Q: The target is an HTH hxlR-type domain-containing protein from Streptomyces.

Target sequence: MQRMADRPIAKVLDTLSRRWSIPVIYAVAEGRCRFNDLHRHLEGINHKVLIETVYRLQRDGYLDGPLTAPGGRGRTEAPPYALTGLGWQLWGLIEDIDKWSKEREQYLVRAPAEFDRLAR

Starting minibinder sequence: MSEREVVNGVYDVASEVRYQVLKKAKNEEEGLEIMRKIAKKNGIPDEVVEVVARGVRKYYASKEKGALAFARALKSAVKDYEAEELAKQ

A: All structures and outcomes here are computed, so each change in binding is a prediction rather than a measurement.

Q: The first design mutates the binder's Ser15 to Ala and Ala71 to Leu. Ser15, on helix 1, hydrogen-bonds to the target's Trp88 and Leu83 backbone, while Ala71, on helix 4, packs against Trp88 and Trp91. What happens?

A: Predicted binding is greatly reduced, and no reliable bound arrangement emerges. Alanine lacks serine's hydroxyl, and leucine may crowd the tryptophans, but either mutation or both could be responsible. The starting sequence remains the template, the best design so far, on which the next is built.

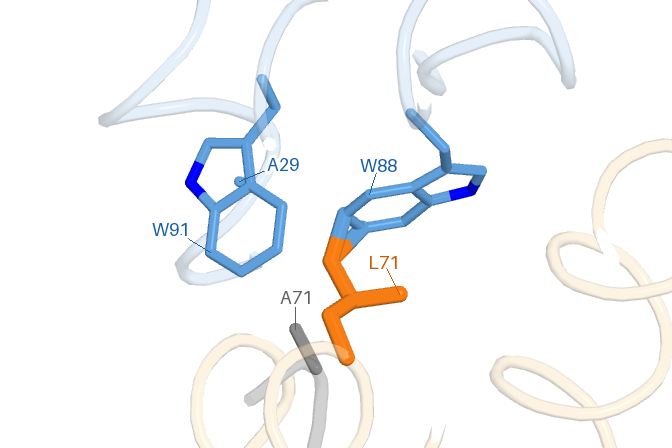
Ala71 to Leu is shown with target Ala29, Trp88 and Trp91, with the old side chain gray, the new one orange and the target's residues blue. Each close-up shows one of several predicted models, with close polar atoms joined by dashes; the text counts only contacts that most of the models share.

Q: The binder's Asn8, on helix 1, hydrogen-bonds to the target's Gln89. What about Asn8 to Asp?

A: Predicted binding is improved, and this becomes the template. Aspartate keeps that bond, and the binder's Arg18 gains one to the backbone of target Ala29. A carboxylate of the same reach may be a better acceptor for the glutamine's amide.

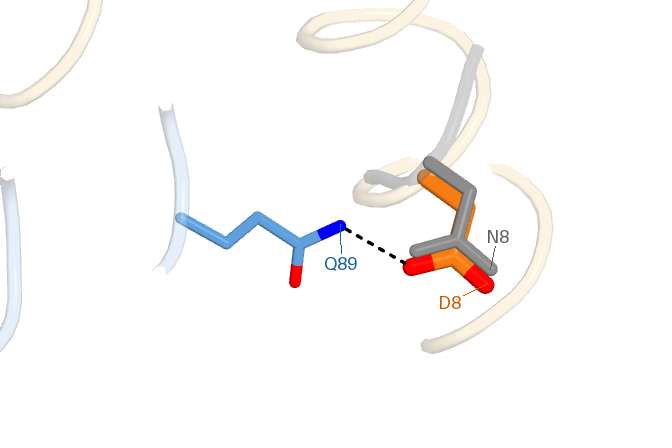
Asn8 to Asp is shown with target Gln89.

Q: On helix 4, the binder's Arg72 lies against target Trp91 and forms a salt bridge with Glu95. How does Arg72 to Asn fare?

A: It greatly reduces predicted binding, so arginine stays. Asparagine still packs on Trp91, but the salt bridge is gone. A short, neutral side chain probably cannot replace the reach and charge that suit Glu95.

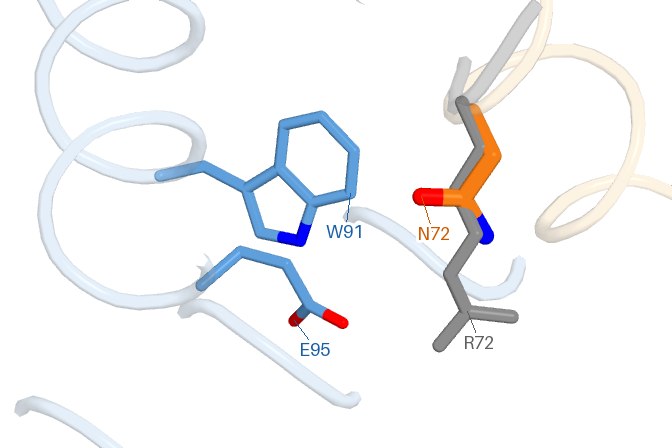
Arg72 to Asn is shown with target Trp91 and Glu95.

Q: Further along that helix, Lys79 makes a salt bridge with the target's Asp96. What does Lys79 to His do?

A: Predicted binding is essentially unchanged, and the template keeps lysine. Histidine only grazes Asp96, and the binder's Lys75 loses its hydrogen bond to the backbone of target Gly92. The Lys79 bridge seems dispensable, perhaps because Lys75 also pairs with Asp96.

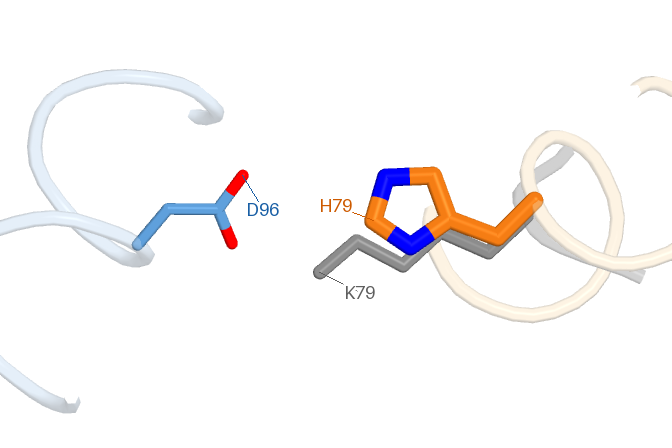
Lys79 to His is shown with target Asp96.

Q: The binder's Ala67, also on helix 4, rests against target Glu30. What follows from Ala67 to Val?

A: Predicted binding is about the same, so valine is not adopted. It packs on target Trp88 instead, as binder Leu68 now also does. The binder's Arg72 shifts its packing from Trp91 to Glu95, and Lys75 gains a salt bridge to Glu95. However, the hydrogen bonds from binder Ser15 to Trp88 and Arg18 to Ala29 disappear, so gains and losses may cancel.

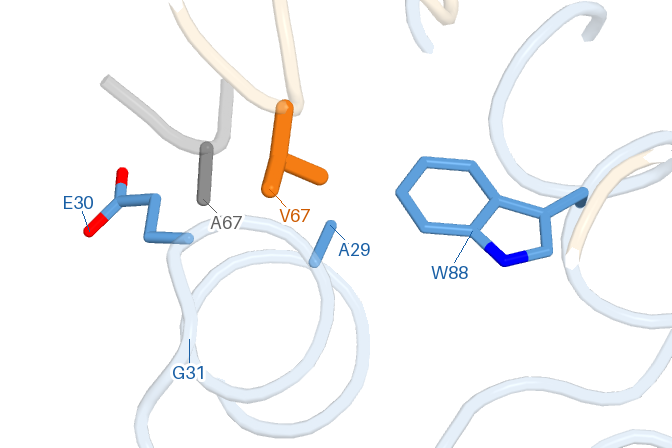
Ala67 to Val is shown with target Ala29, Glu30, Gly31 and Trp88.

Q: The next design combines Tyr19 to Ala on the binder's helix 1 with Ala39 to Leu on helix 2. Neither original residue has a lasting contact with the target. What is the result?

A: The pair improves predicted binding, and both mutations enter the template. Neither new residue makes steady contact, and binder Leu68 stops packing on target Ala29, so the contacts do not explain the gain. The binder's own helices may settle differently, but neither mutation can be credited alone.

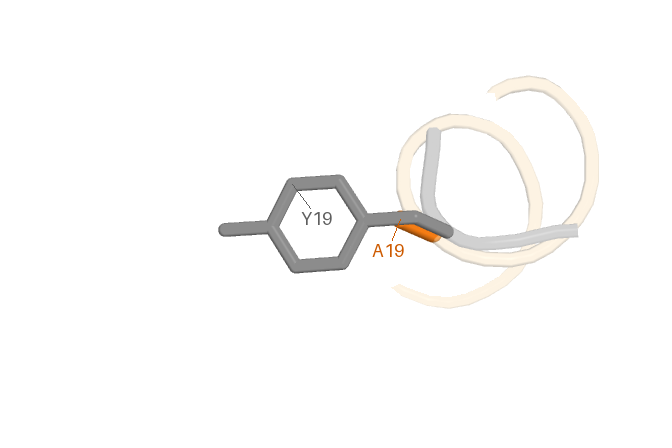
Tyr19 to Ala is shown, with no target residue near enough to be drawn.

Q: The template's Asp8 hydrogen-bonds to target Gln89. What happens with Asp8 to Leu?

A: Predicted binding is sharply reduced, and aspartate is retained. Leucine hardly meets Gln89. It is similar in shape but has no polar side-chain atoms, which suggests that the hydrogen bond is what counts here.

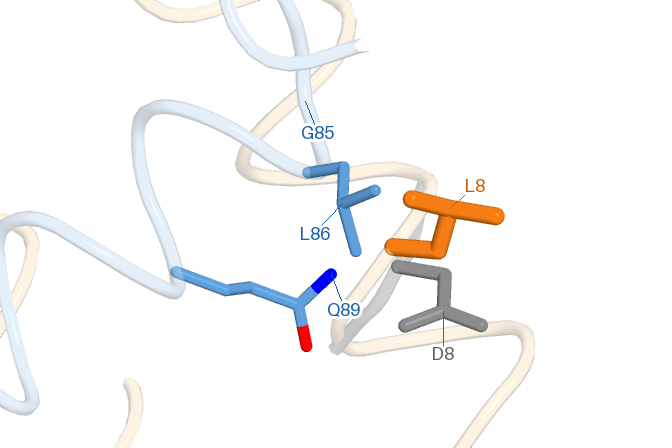
Asp8 to Leu is shown with target Gly85, Leu86 and Gln89.

Q: And Asp8 to Glu, at that same contact with Gln89?

A: Predicted binding is reduced, though less severely, and the template stands. Glutamate keeps the charge yet only brushes Gln89. Its extra carbon probably puts the carboxylate out of position, whereas the shorter aspartate and asparagine both make the bond.

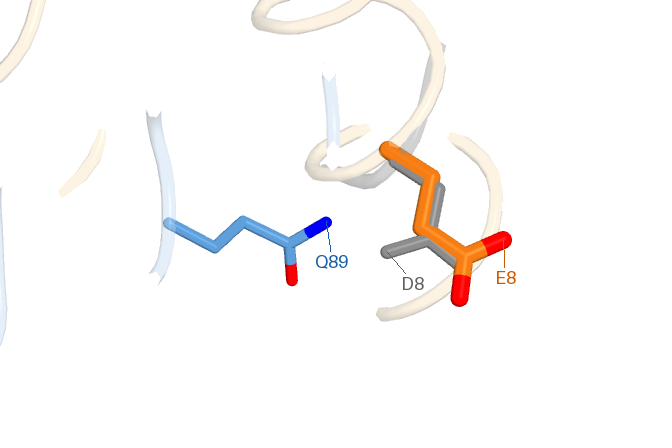
Asp8 to Glu is shown with target Gln89.

Q: The binder's Ser15 bonds to the target's Leu83 backbone and Trp88. How does Ser15 to Val turn out?

A: Valine reduces predicted binding and is not kept. It makes only glancing contact with target Leu83, Thr84, Gly85 and Trp88. Binder Leu68 regains Ala29, but Ala14 loses its packing on Trp88, Lys75 its packing on Trp91, and Arg18 its bond to Ala29. Replacing the hydroxyl with a branched, nonpolar group appears to unsettle the wider interface.

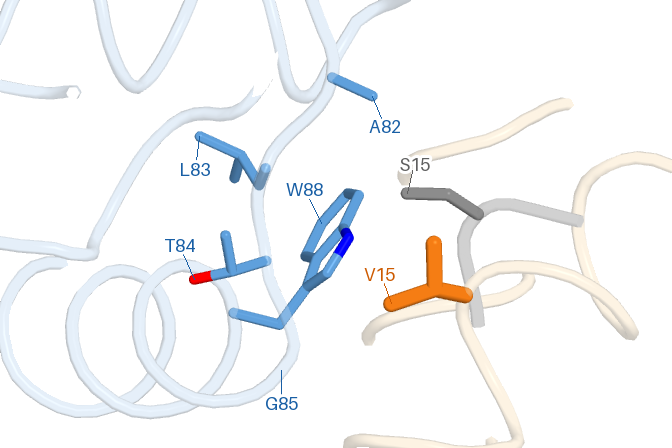
Ser15 to Val is shown with target Ala82, Leu83, Thr84, Gly85 and Trp88.

Q: Next door on helix 1, Ala14 packs against the target's Trp88. What comes of Ala14 to Ile?

A: Predicted binding is greatly reduced, so alanine remains. Isoleucine finds no stable contact with the target. Although binder Leu68 picks up Ala29, Asp8 and Ser15 lose their hydrogen bonds to the target. Branching close to the backbone may keep helix 1 from seating properly.

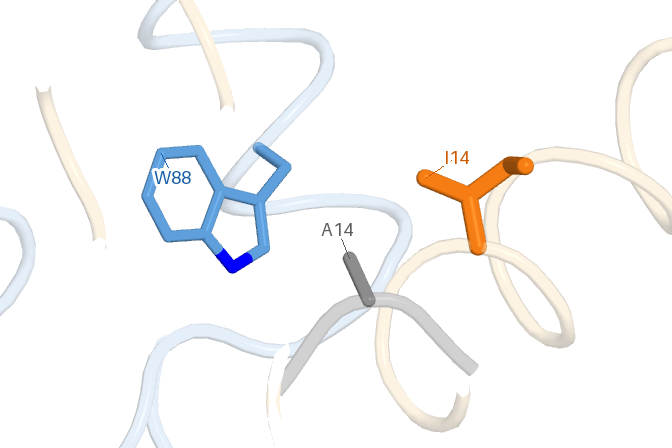
Ala14 to Ile is shown with target Trp88.

Q: Another design pairs Ala14 to Tyr with Ala67 to His. In the template, Ala14 lies on target Trp88, and Ala67 just skims target Ala29, Glu30 and Gly31. What is predicted?

A: Binding is predicted to be roughly unchanged, and neither mutation is carried forward. Tyrosine packs on Trp88, histidine on Glu30 and Gly31, and binder Leu68 on Ala29. A flat ring may fit at position 14 where isoleucine does not, so size alone is unlikely to be the obstacle, though one mutation could be masking the other.

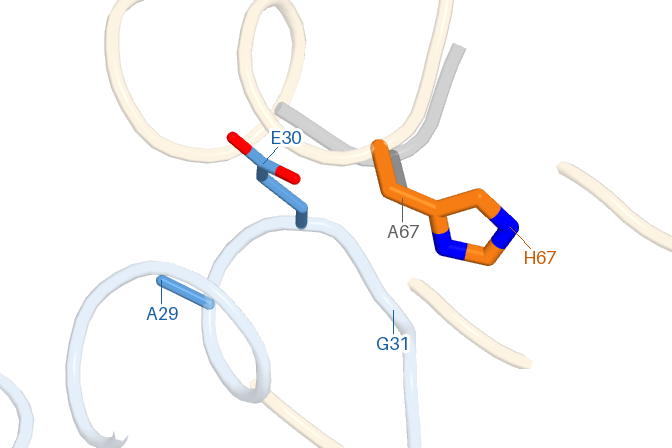
Ala67 to His is shown with target Ala29, Glu30 and Gly31.

Q: What about Asp12 to Glu with Lys75 to Glu? The binder's Asp12, on helix 1, lightly touches target Gly85. Lys75 packs on target Trp91 and Gly92, bonds to the Gly92 backbone, and forms salt bridges with Glu95 and Asp96.

A: Predicted binding is heavily reduced, with no dependable model of the complex, and the template stays as it is. A negative charge at position 75 would likely be repelled by Glu95 and Asp96, but a contribution from position 12 cannot be excluded.

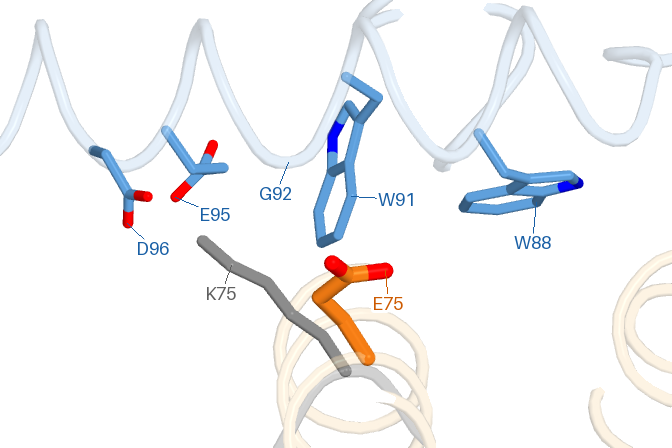
Lys75 to Glu is shown with target Trp88, Trp91, Gly92, Glu95 and Asp96.

Q: The binder's Ala71 sits against target Trp88 and Trp91. What does Ala71 to Tyr do?

A: Predicted binding is reduced, so alanine is kept. Tyrosine still packs on both tryptophans, and binder Leu68 reaches Ala29. On helix 1, however, Ala14 loses Trp88, and Ser15 and Arg18 lose their bonds to the target's backbone. The larger side chain may prop the two surfaces apart.

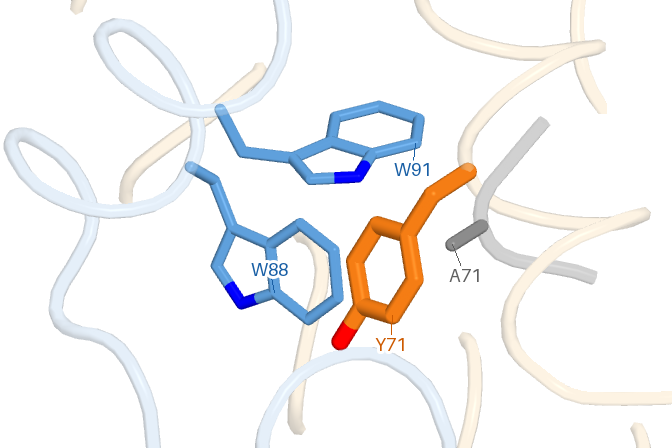
Ala71 to Tyr is shown with target Trp88 and Trp91.

Q: How does Ser15 to Pro fare, at the serine that bonds to target Leu83 and Trp88?

A: It brings a large reduction in predicted binding and is dropped. Proline scarcely touches either residue. As with valine, binder Leu68 gains Ala29, while Ala14 loses Trp88, Lys75 its packing on Trp91, and Arg18 its bond to Ala29. Besides lacking a hydroxyl, proline probably distorts the helix.

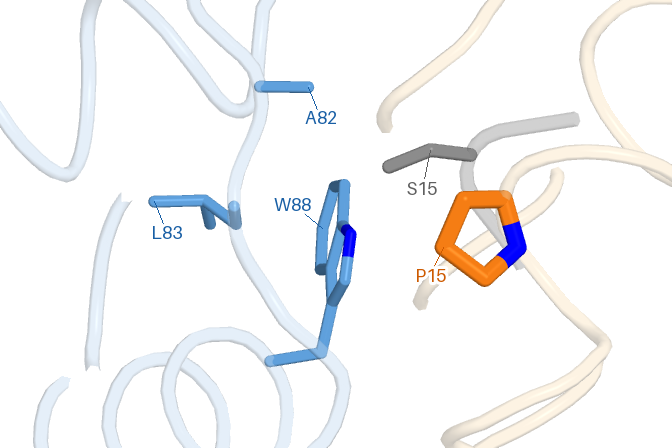
Ser15 to Pro is shown with target Ala82, Leu83 and Trp88.

Q: On helix 1, Arg18 packs on the target's Trp88 and hydrogen-bonds to its Ala29 backbone. What happens with Arg18 to Gln?

A: Predicted binding is improved, making this the new template. Glutamine preserves both interactions. Binder Leu68 now packs on target Tyr26, while Lys75 gives up its bond to Gly92. A backbone partner needs no charge, so the shorter, neutral amide may do the same job with less flexibility to restrain.

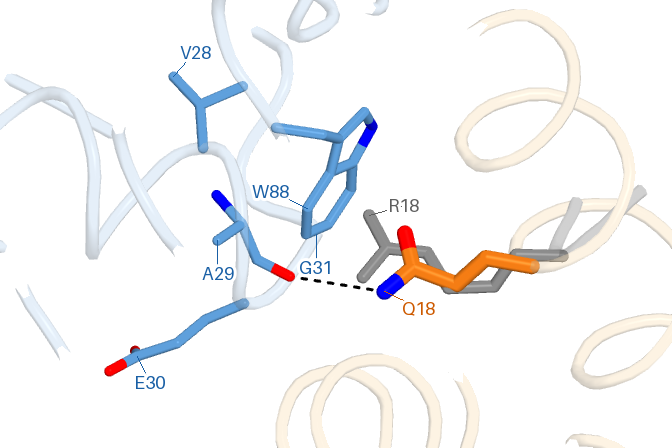
Arg18 to Gln is shown with target Val28, Ala29, Glu30, Gly31 and Trp88.

Q: In this template, Ser15 still bonds to the target's Leu83 backbone and Trp88. What is the effect of Ser15 to Asp?

A: Predicted binding is greatly reduced, and serine stays. Aspartate makes only faint contact with target Ala82, Leu83 and Trp88. Binder Lys75 recovers its bond to Gly92, but Gln18 loses its bond to Ala29. Polarity alone seems insufficient: a hydroxyl can both donate and accept hydrogen bonds, while a carboxylate only accepts them and is costly to bury.

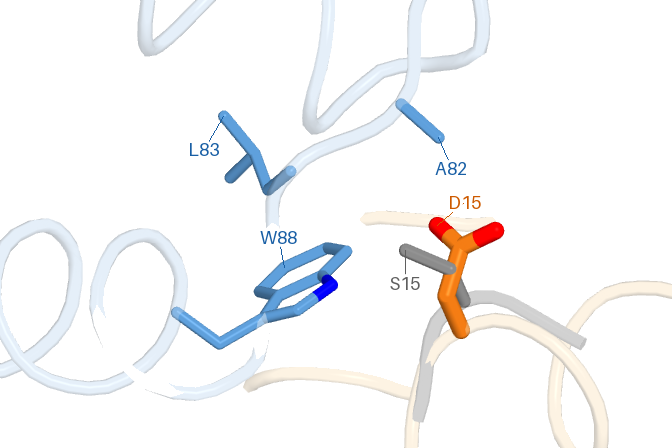
Ser15 to Asp is shown with target Ala82, Leu83 and Trp88.

Q: Which design is best overall?

A: It is the template carrying Asn8 to Asp, Arg18 to Gln, Tyr19 to Ala and Ala39 to Leu. Its predicted binding is greatly improved over the start, and its interface is modelled with confidence.

Final sequence: MSEREVVDGVYDVASEVQAQVLKKAKNEEEGLEIMRKILKKNGIPDEVVEVVARGVRKYYASKEKGALAFARALKSAVKDYEAEELAKQ

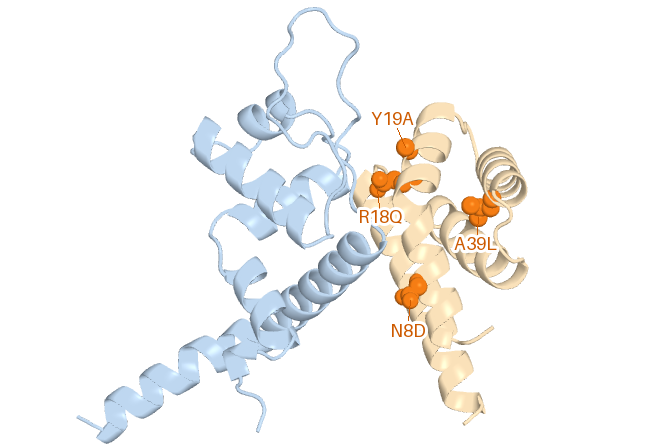
The whole final complex is shown with the target pale blue, the binder pale orange and the side chains that differ from the start as orange spheres.

Q: What does this target want from a binder?

A: The predictions favor helices 1 and 4 fitted closely around the target's Trp88 and Trp91. On the binder's helix 1, that means a short hydrogen-bonding residue at position 8, preferably aspartate, for Gln89; serine at 15 for Leu83 and Trp88; and glutamine at 18 for the Ala29 backbone. Tyr11 and Ala14 pack on Trp88, though Tyr11 is never varied.

On helix 4, they favor a small residue at 71 and a long, positive one at 72 for Glu95, and probably at 75 for Asp96. Leu68, also never varied, covers target Tyr26, Ala29, Glu30 and Trp91. Binder positions 67 and 79 appear more tolerant, and away from the interface Ala19 and Leu39 are favored as a pair.

The predictions argue against replacing Ser15, putting a longer or nonpolar side chain at 8, placing isoleucine at 14, adding bulk at 71, or removing the positive charges at 72 and, less certainly, 75.